A minibinder against a Bacillales DUF1643 domain-containing protein

The surface that the binder covers on this DUF1643 domain-containing protein from Bacillales consists of an edge strand and the helices and loops on either side. The 70-residue minibinder pairs a strand with that edge and lays a helix along each flank.

Target sequence: MNTIKSTIHTEAIFSDDEQHRYLLKKTWDEKKPACTVITMYPHLDGILSLDLTTVLIFNQLANSDQYGAVYLVNLFSNIKTSENLKHIKEPFDKHTDIHLMKVISESDTVILAYGAYAK

Starting binder: MTRDELFELLAKEAAKKNRVVIVQAEPQEPPSPNTTIIRWPGVDVDDFTDEEDDEFELEGIKQFIEVLNQ

This is the structural model for those sequences.
């Protein structure tokens, strides 16, 4: 029998009213570089409640053995609950873009995965 | 800034990176040799429901595996 222990550090930056998540950072190996992934919008807060998009991104990056951290940022920072993005009054703000550009500058690899909206 | 202005800025900053992956619906040539474009079949995405938008994003994420795993 072999016991393996591991730690994933999670940090997230929210607006004061918690309607926006500007950054979700997960770190599991400090010796490896970070990857920035840009998706359309957050579905859950990402701290203990993980949406499917976050799970797939994390598993793929961790299993590649190339990366030790992910900076997950979004084109639209408003946490999408049950409404269509088109009906959200403030889908993003200036803090959205500030965090996008900051983590891109800090990452060696950038994945632009905001698909249909990019058109 | 507008999202269109952000897209142009992201492409410019991405060209400076060691590796870039772009997942998009529209065909285009890669802007630089360090950029890989993952395309999926031409589908009219303008009328997607929220569920279709989510599935489209997830499919794009699933397809970047080959780029990352080299």
């Amino acid at each position: 029998m072999n016991t393996i222990k591991s730690t994933i550090h999670t940090e997230a930056i929210f607006s004061d009213d918690e309607q926006h998540r500007y950054l979700l950072k997960k770190t599991w190996d400090e010796k490896k570089p970070a990857c920035t992934v840009i998706t359309m919008y957050p579905h859950l807060d990402g701290i203990l409640s993980l949406d499917l998009t976050t799970v797939l991104i994390f598993n793929q990056l961790a299993n590649s053995d190339q990366y030790g951290a992910v900076y997950l940022v979004n084109l639209f920072s408003n946490i999408k609950t049950s409404e269509n993005l088109k009906h959200i009054k403030e889908p993003f703000d200036k803090h959205t873009d500030i965090h996008l550009m900051k983590v891109i500058s800090e990452s060696d690899t950038v994945i632009l995965a905001y698909g249909a909206y990019a058109k | 800034m507008t999202r269109d202005e952000l897209f142009e800025l992201l492409a410019k900053e991405a060209a400076k990176k060691n590796r870039v992956v772009i997942v998009q619906a529209e065909p285009q040539e890669p802007p630089s040799p360090n950029t890989t474009i993952i395309r999926w079949p031409g589908v009219d995405v303008d009328d997607f429901t929220d569920e279709e938008d989510d599935e489209f994003e997830l499919e794009g994420i699933k397809q970047f595996i080959e780029v990352l795993n080299q």

Each mutant is compared with the template, the best design so far, and its mutations are carried forward only if it becomes the new template. All structures and effects on binding are computational judgments, drawn from how a model rates the predicted interface, and none is measured.

L58V shortens a leucine in the binder's second helix that only grazes target L56. Binding is predicted to be about the same. The valine cannot be placed reliably, so no structural explanation is available.

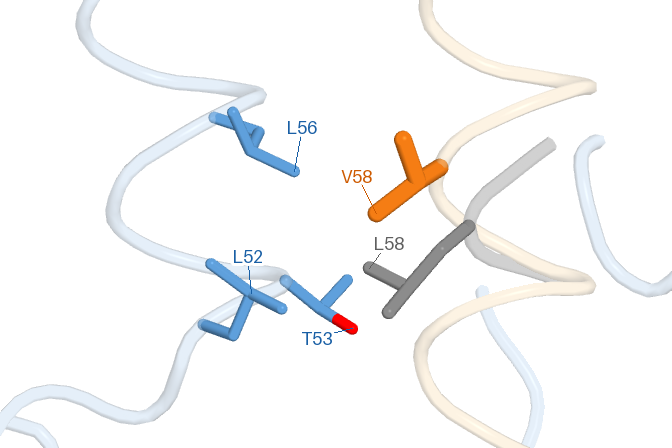
L58V, with the old side chain in gray, the new one in orange, and target L52, T53 and L56 in blue. The close-ups each come from a single predicted structure, whose polar contacts are dashed; only those that persist from model to model count as bonds in the text.

F7K replaces a first-helix phenylalanine lying against target L75, Y114, Y117 and A118. The mutant is expected to be a stronger binder and becomes the template. Lysine still meets L75 and Y114, while binder L6 gains target D97 and binder A14 gains target V110. The site may suit a flexible chain with a polar tip better than a rigid ring.

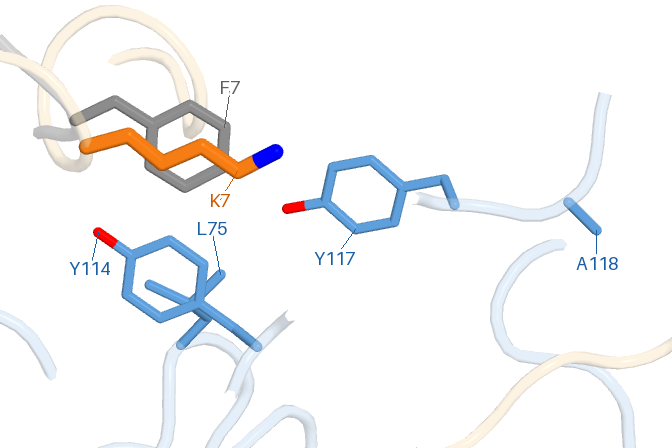
F7K beside target L75, Y114, Y117 and A118.

R3H alters a first-helix arginine that touches target L75, F76 and F92, hydrogen-bonds to the L75 backbone and forms a salt bridge with target D97. The mutation is computed to be unfavorable. Histidine's placement is uncertain, but it is shorter and mostly uncharged, and probably cannot reproduce those polar interactions.

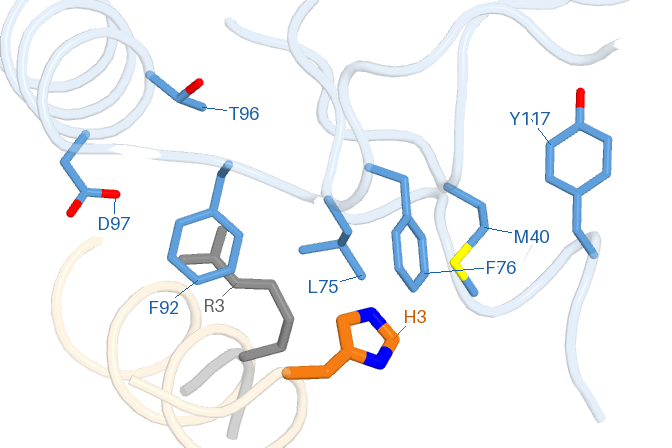
R3H among target L75, F76, F92 and D97.

R19L/V20M/D44E changes the binder's strand and a loop. R19 hydrogen-bonds to target Q66, rests against T109 and pairs with the V110 backbone; binder V20 brushes V110, and D44 has no stable partner. The mutant is predicted to bind worse. L19 now touches target V110 and L112, and M20 pairs with their backbones as binder V21 loses its bond to V110. This suggests a slip in strand register, although no single mutation can be blamed.

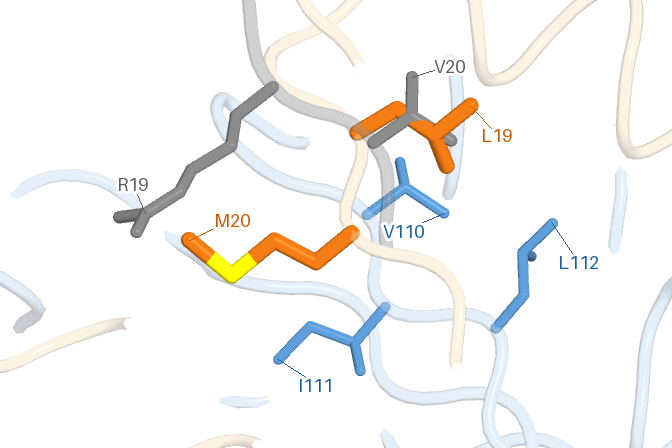
R19L and V20M with target V110, I111 and L112, the old binder overlaid on the new pose.

F64A removes a second-helix ring that contacts target Q60 and I111. The mutant is expected to be a much stronger binder and is the new template. Alanine still touches I111, and hydrogen bonds appear between binder R19 and target Y67 and between the backbones of binder A25 and target G115. Less bulk here plausibly lets the strand pair further along the target.

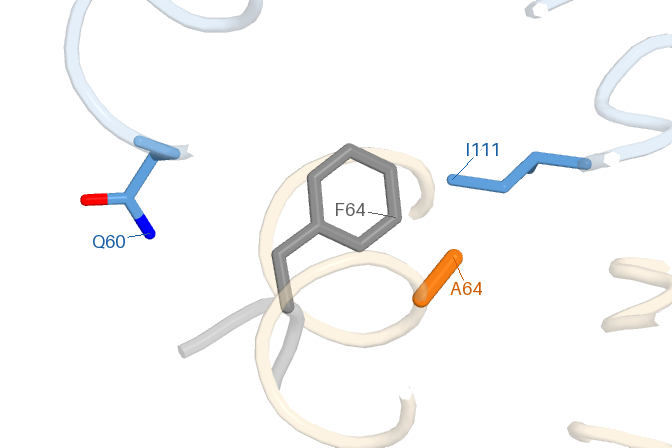
F64A next to target Q60 and I111.

K7R exchanges the lysine lying against target L75 and Y114 for another long cation. Predicted binding is essentially unchanged. Arginine keeps the same partners, so the two seem interchangeable here, and a new hydrogen bond from binder N69 to target S64 brings no evident benefit.

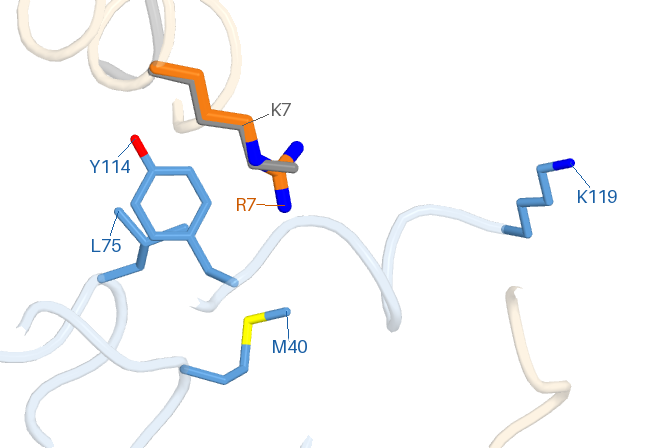
K7R with target M40, L75, Y114 and K119.

A11R/K62L changes a first-helix alanine with no persistent contact and a second-helix lysine that touches target L56. The pair is computed to be favorable and is carried forward. R11 only skims target L112, whereas L62 contacts target L56 and Q60 and hydrogen-bonds to Q60 through its backbone. Leucine may suit this partly nonpolar helix face, but its contribution is not isolated.

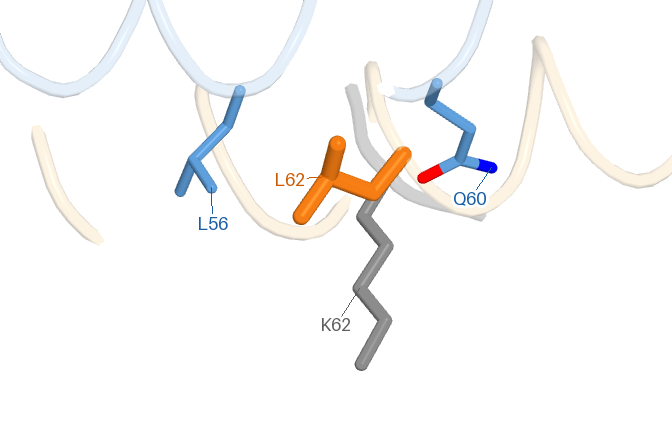
K62L facing target L56 and Q60.

D54M/L62K replaces a second-helix aspartate hydrogen-bonded to target Y41 and reverts the leucine beside target L56 and Q60. The combination is computed to be neutral, so the template keeps L62. M54 meets target H43, K62 retains both neighbors, and binder D53 takes over the bond to Y41. Lysine's hydrocarbon stem may stand in for leucine, though opposing effects could also cancel.

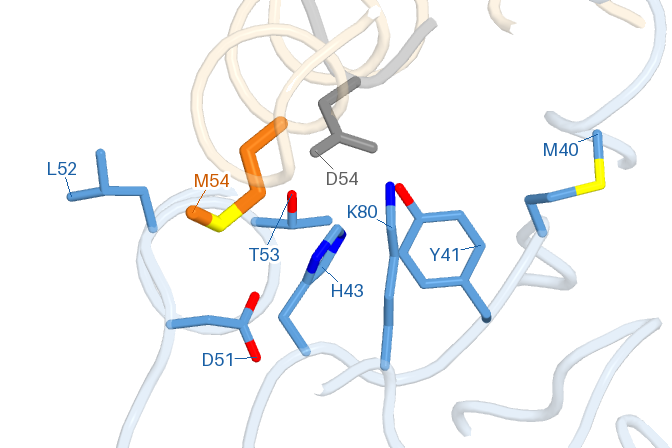
D54M near target Y41, H43 and K80.

D50E lengthens a second-helix acid that forms a salt bridge with target K80. The mutant is predicted to bind about as well as the template. Glutamate preserves the bridge, which apparently tolerates either length.

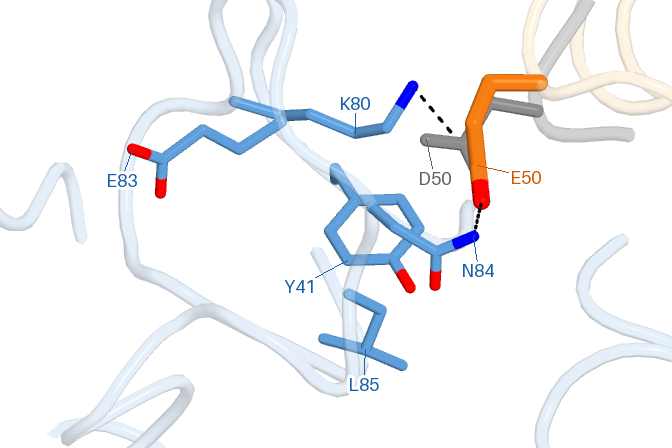
D50E with target Y41, K80 and N84.

V45L/E57Y alters a loop valine touching target A116 and a second-helix glutamate that contacts target T39 and M40 and hydrogen-bonds to the M40 backbone. The mutant is expected to be a weaker binder. L45 reaches M40, but Y57 makes only glancing contact with target A113. Loss of the hydrogen bond is a plausible cause, although V45L may contribute.

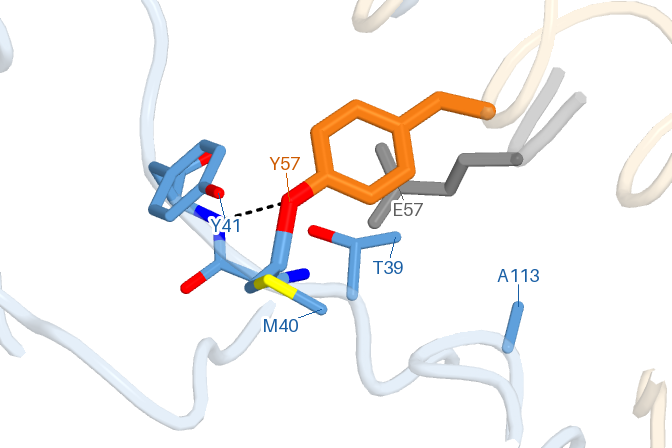
E57Y beside target T39, M40, Y41 and A113.

R19E reverses the charge of the strand residue that lies against target T109 and pairs with the backbones of D108 and V110. The mutant is predicted to bind far worse. E19 loses that pairing and touches target L112, while binder L10 and E13 lose target I104. Leucine at this position also moves to L112, suggesting that arginine helps hold the strand in register.

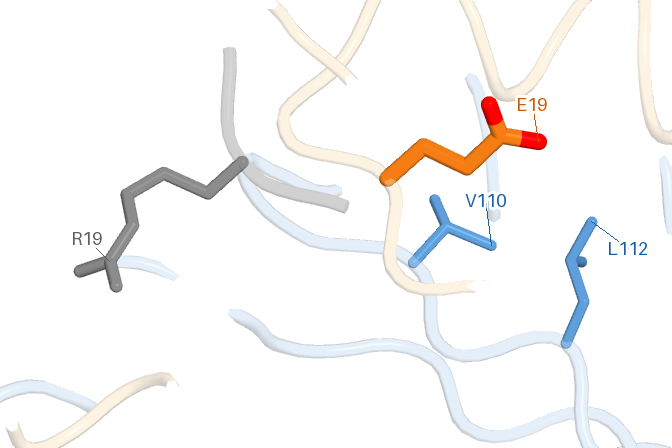
R19E with target V110 and L112, the old binder superimposed on the new pose.

E66D shortens a second-helix glutamate in marginal contact with target Q60. No appreciable change in binding is predicted. Aspartate gains a hydrogen bond to Q60 while binder I61 loses target V37, and these changes may offset each other.

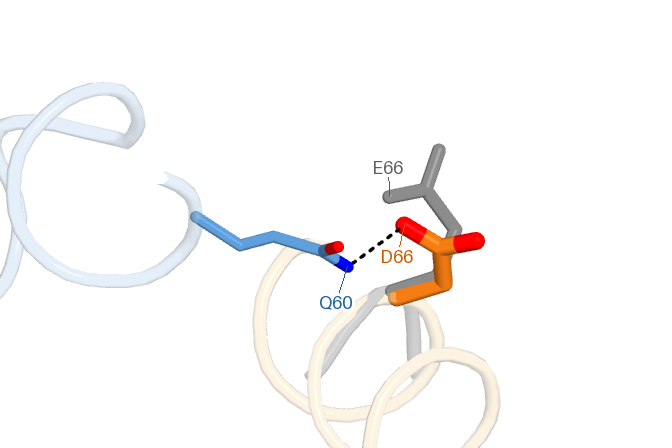
E66D next to target Q60.

R3M removes the charge from the binder residue that bridges to target D97, bonds to the L75 backbone and touches F76 and F92. The mutation is computed to be unfavorable. The binder shifts, with M3 settling against target L75, L112, Y114 and A118. Arginine's polar contacts probably help to position the first helix.

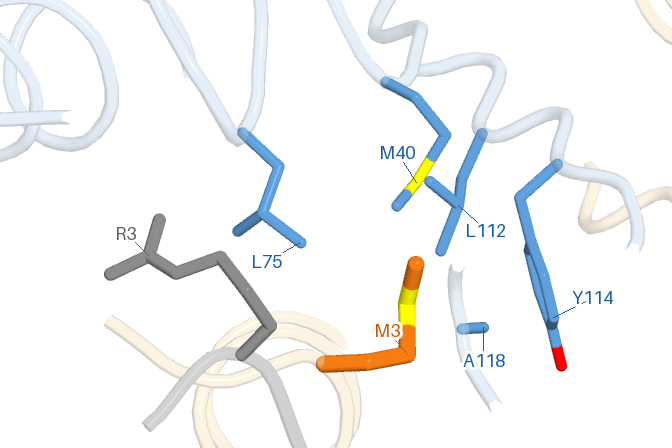
R3M with target L75, L112, Y114 and A118, the old binder overlaid on the new pose.

L6M/K17A/D50E spans both helices and a loop. Binder L6 touches target L75 and L100, K17 hydrogen-bonds to the backbones of target I104, S105 and S107, and D50 pairs with target K80. The mutant is predicted to bind better and becomes the template. M6 adds target D97, A17 gives up the hydrogen bonds, E50 keeps its salt bridge, and binder A14 gains target V110 and L112. Since D50E alone is neutral, the gain probably involves one or both of the other mutations, perhaps by reseating the first helix.

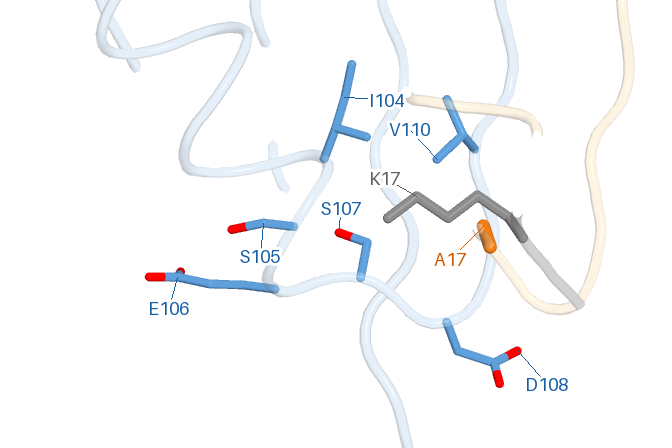
K17A alongside target I104, S105, S107, D108 and V110.

D46E extends a loop aspartate that lightly contacts target K119. The mutant is expected to be a weaker binder. E46 finds no lasting partner, binder V23 loses target A113, and target A118 loses its contact with binder V45 and hydrogen bond to D53. The longer acid may disturb the loop's shape.

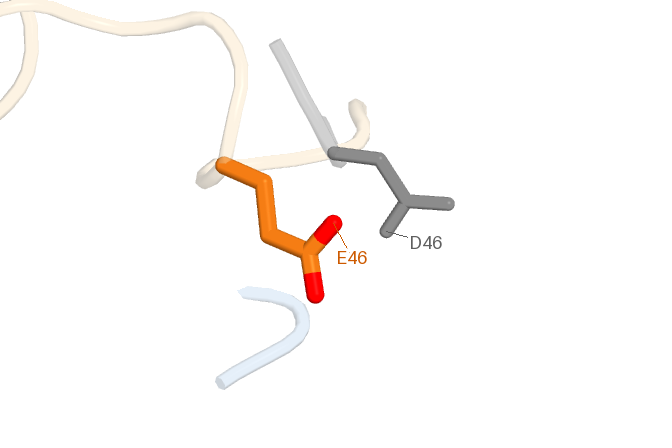
D46E, with the old binder overlaid on the new pose and no target residue near enough to draw.

R3I puts a branched hydrophobe in place of the arginine held by target L75, F76, F92 and D97. The mutant is predicted to bind worse. Isoleucine keeps the nonpolar contacts but lacks the salt bridge and hydrogen bond, and binder M6 loses target L75 and L100. Together with histidine and methionine, this implies that filling the site is insufficient without arginine's charged tip.

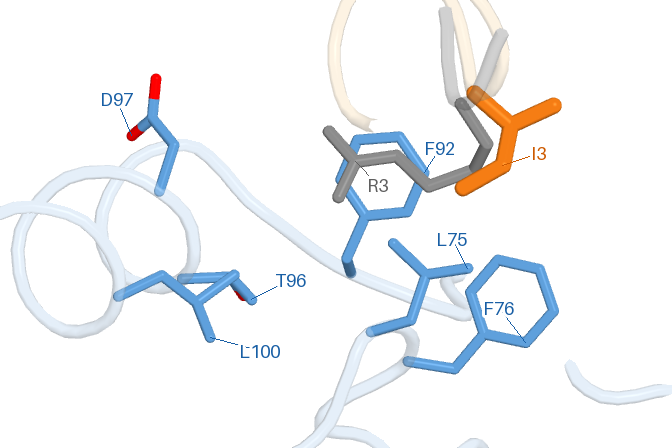
R3I among target L75, F76, F92 and D97.

D53L replaces a second-helix aspartate that touches target Y117 and A118 and hydrogen-bonds to the A118 backbone. The mutation is computed to be neutral. Leucine stays against Y117 and bonds to it through its own backbone, perhaps compensating for the loss of A118.

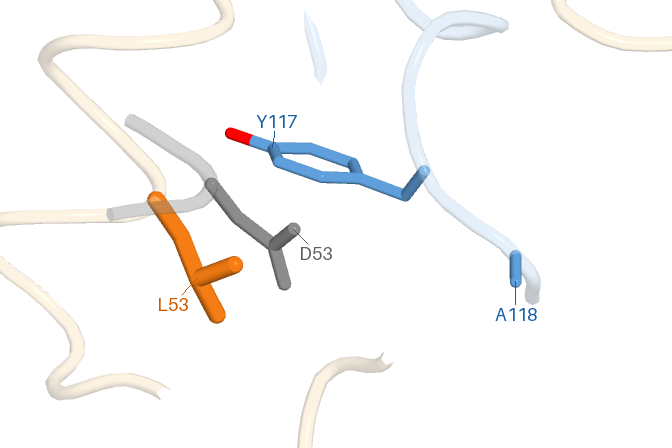
D53L beside target Y117 and A118.

L9V/V21P changes a first-helix leucine resting on target M101 and a strand valine whose backbone pairs with target V110 and L112. The mutant is expected to be a far weaker binder. Neither new residue can be located with confidence. Proline lacks an amide hydrogen and probably disrupts strand pairing, but an effect of L9V cannot be excluded.

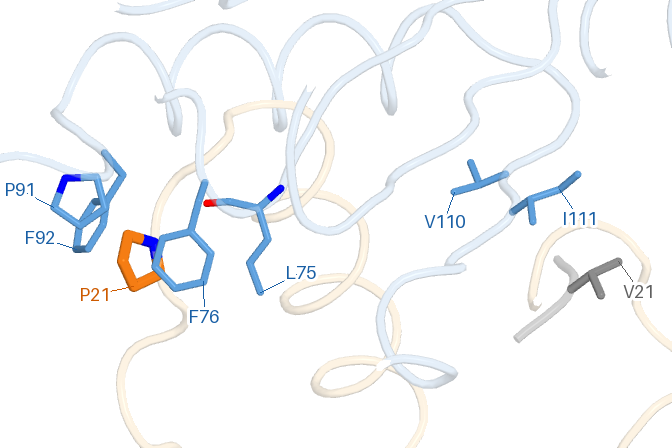
V21P overlaid on the template's pose, with target residues including V110 and I111.

M6V/E57Q alters the methionine touching target L75, D97 and L100 and the glutamate that contacts target T39, A113 and Y117 and bonds to the M40 backbone. The pair is computed to be unfavorable. V6 scarcely reaches those partners, while Q57 keeps the hydrogen bond but loses A113. Looser packing at position 6 may be responsible, as may the missing charge at 57.

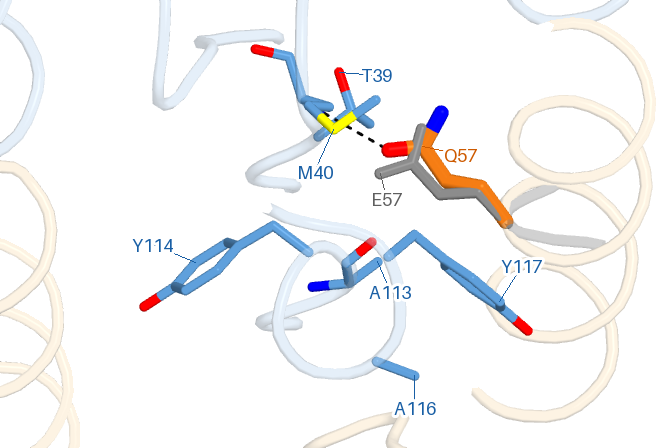
E57Q with target T39, M40, A113 and Y117.

The best design overall carries L6M/F7K/A11R/K17A/D50E/K62L/F64A. It is predicted to bind far better than the starting binder, and its interface is modelled with confidence.

Final binder: MTRDEMKELLRKEAAKANRVVIVQAEPQEPPSPNTTIIRWPGVDVDDFTEEEDDEFELEGILQAIEVLNQ

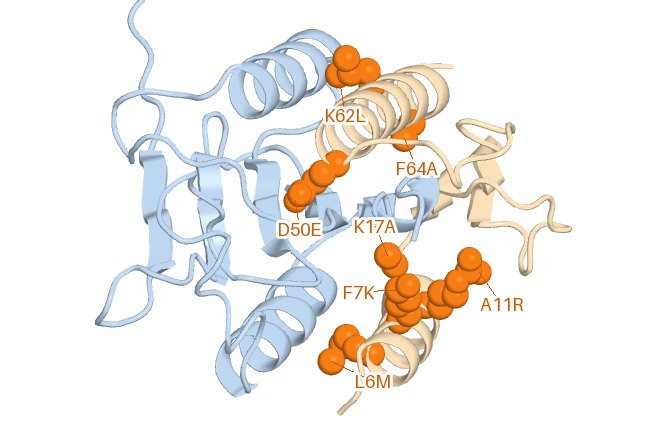
The final complex, with the target in pale blue, the binder in pale orange and side chains that differ from the start as orange spheres.

The predictions favor a binder whose strand stays in register with the target's edge, with the backbones of binder R19, V21 and V23 pairing along target D108, V110, L112 and G115. Arginine is preferred at 19; an acid there, and probably proline within the strand, should be avoided.

On the binder's first helix, they favor arginine at 3, which combines nonpolar contact with bonds to target D97 and the L75 backbone, over histidine or a hydrophobe. Position 7 prefers lysine or arginine to phenylalanine. Nonpolar side chains at 6, 9 and 10 cover target I38, L75, L100 and M101, and shortening 6 or 9 to valine looks risky, although each is tested only alongside another mutation.

On the second helix, the predictions strongly favor alanine over phenylalanine at 64, facing target I111. Glutamate at 57, reaching the target M40 backbone, appears safer than tyrosine or glutamine, again on the evidence of paired mutations. Either acid serves at 50 opposite target K80, binder positions 53 and 66 tolerate the substitutions tried, and the preceding loop is best left with aspartate at 46.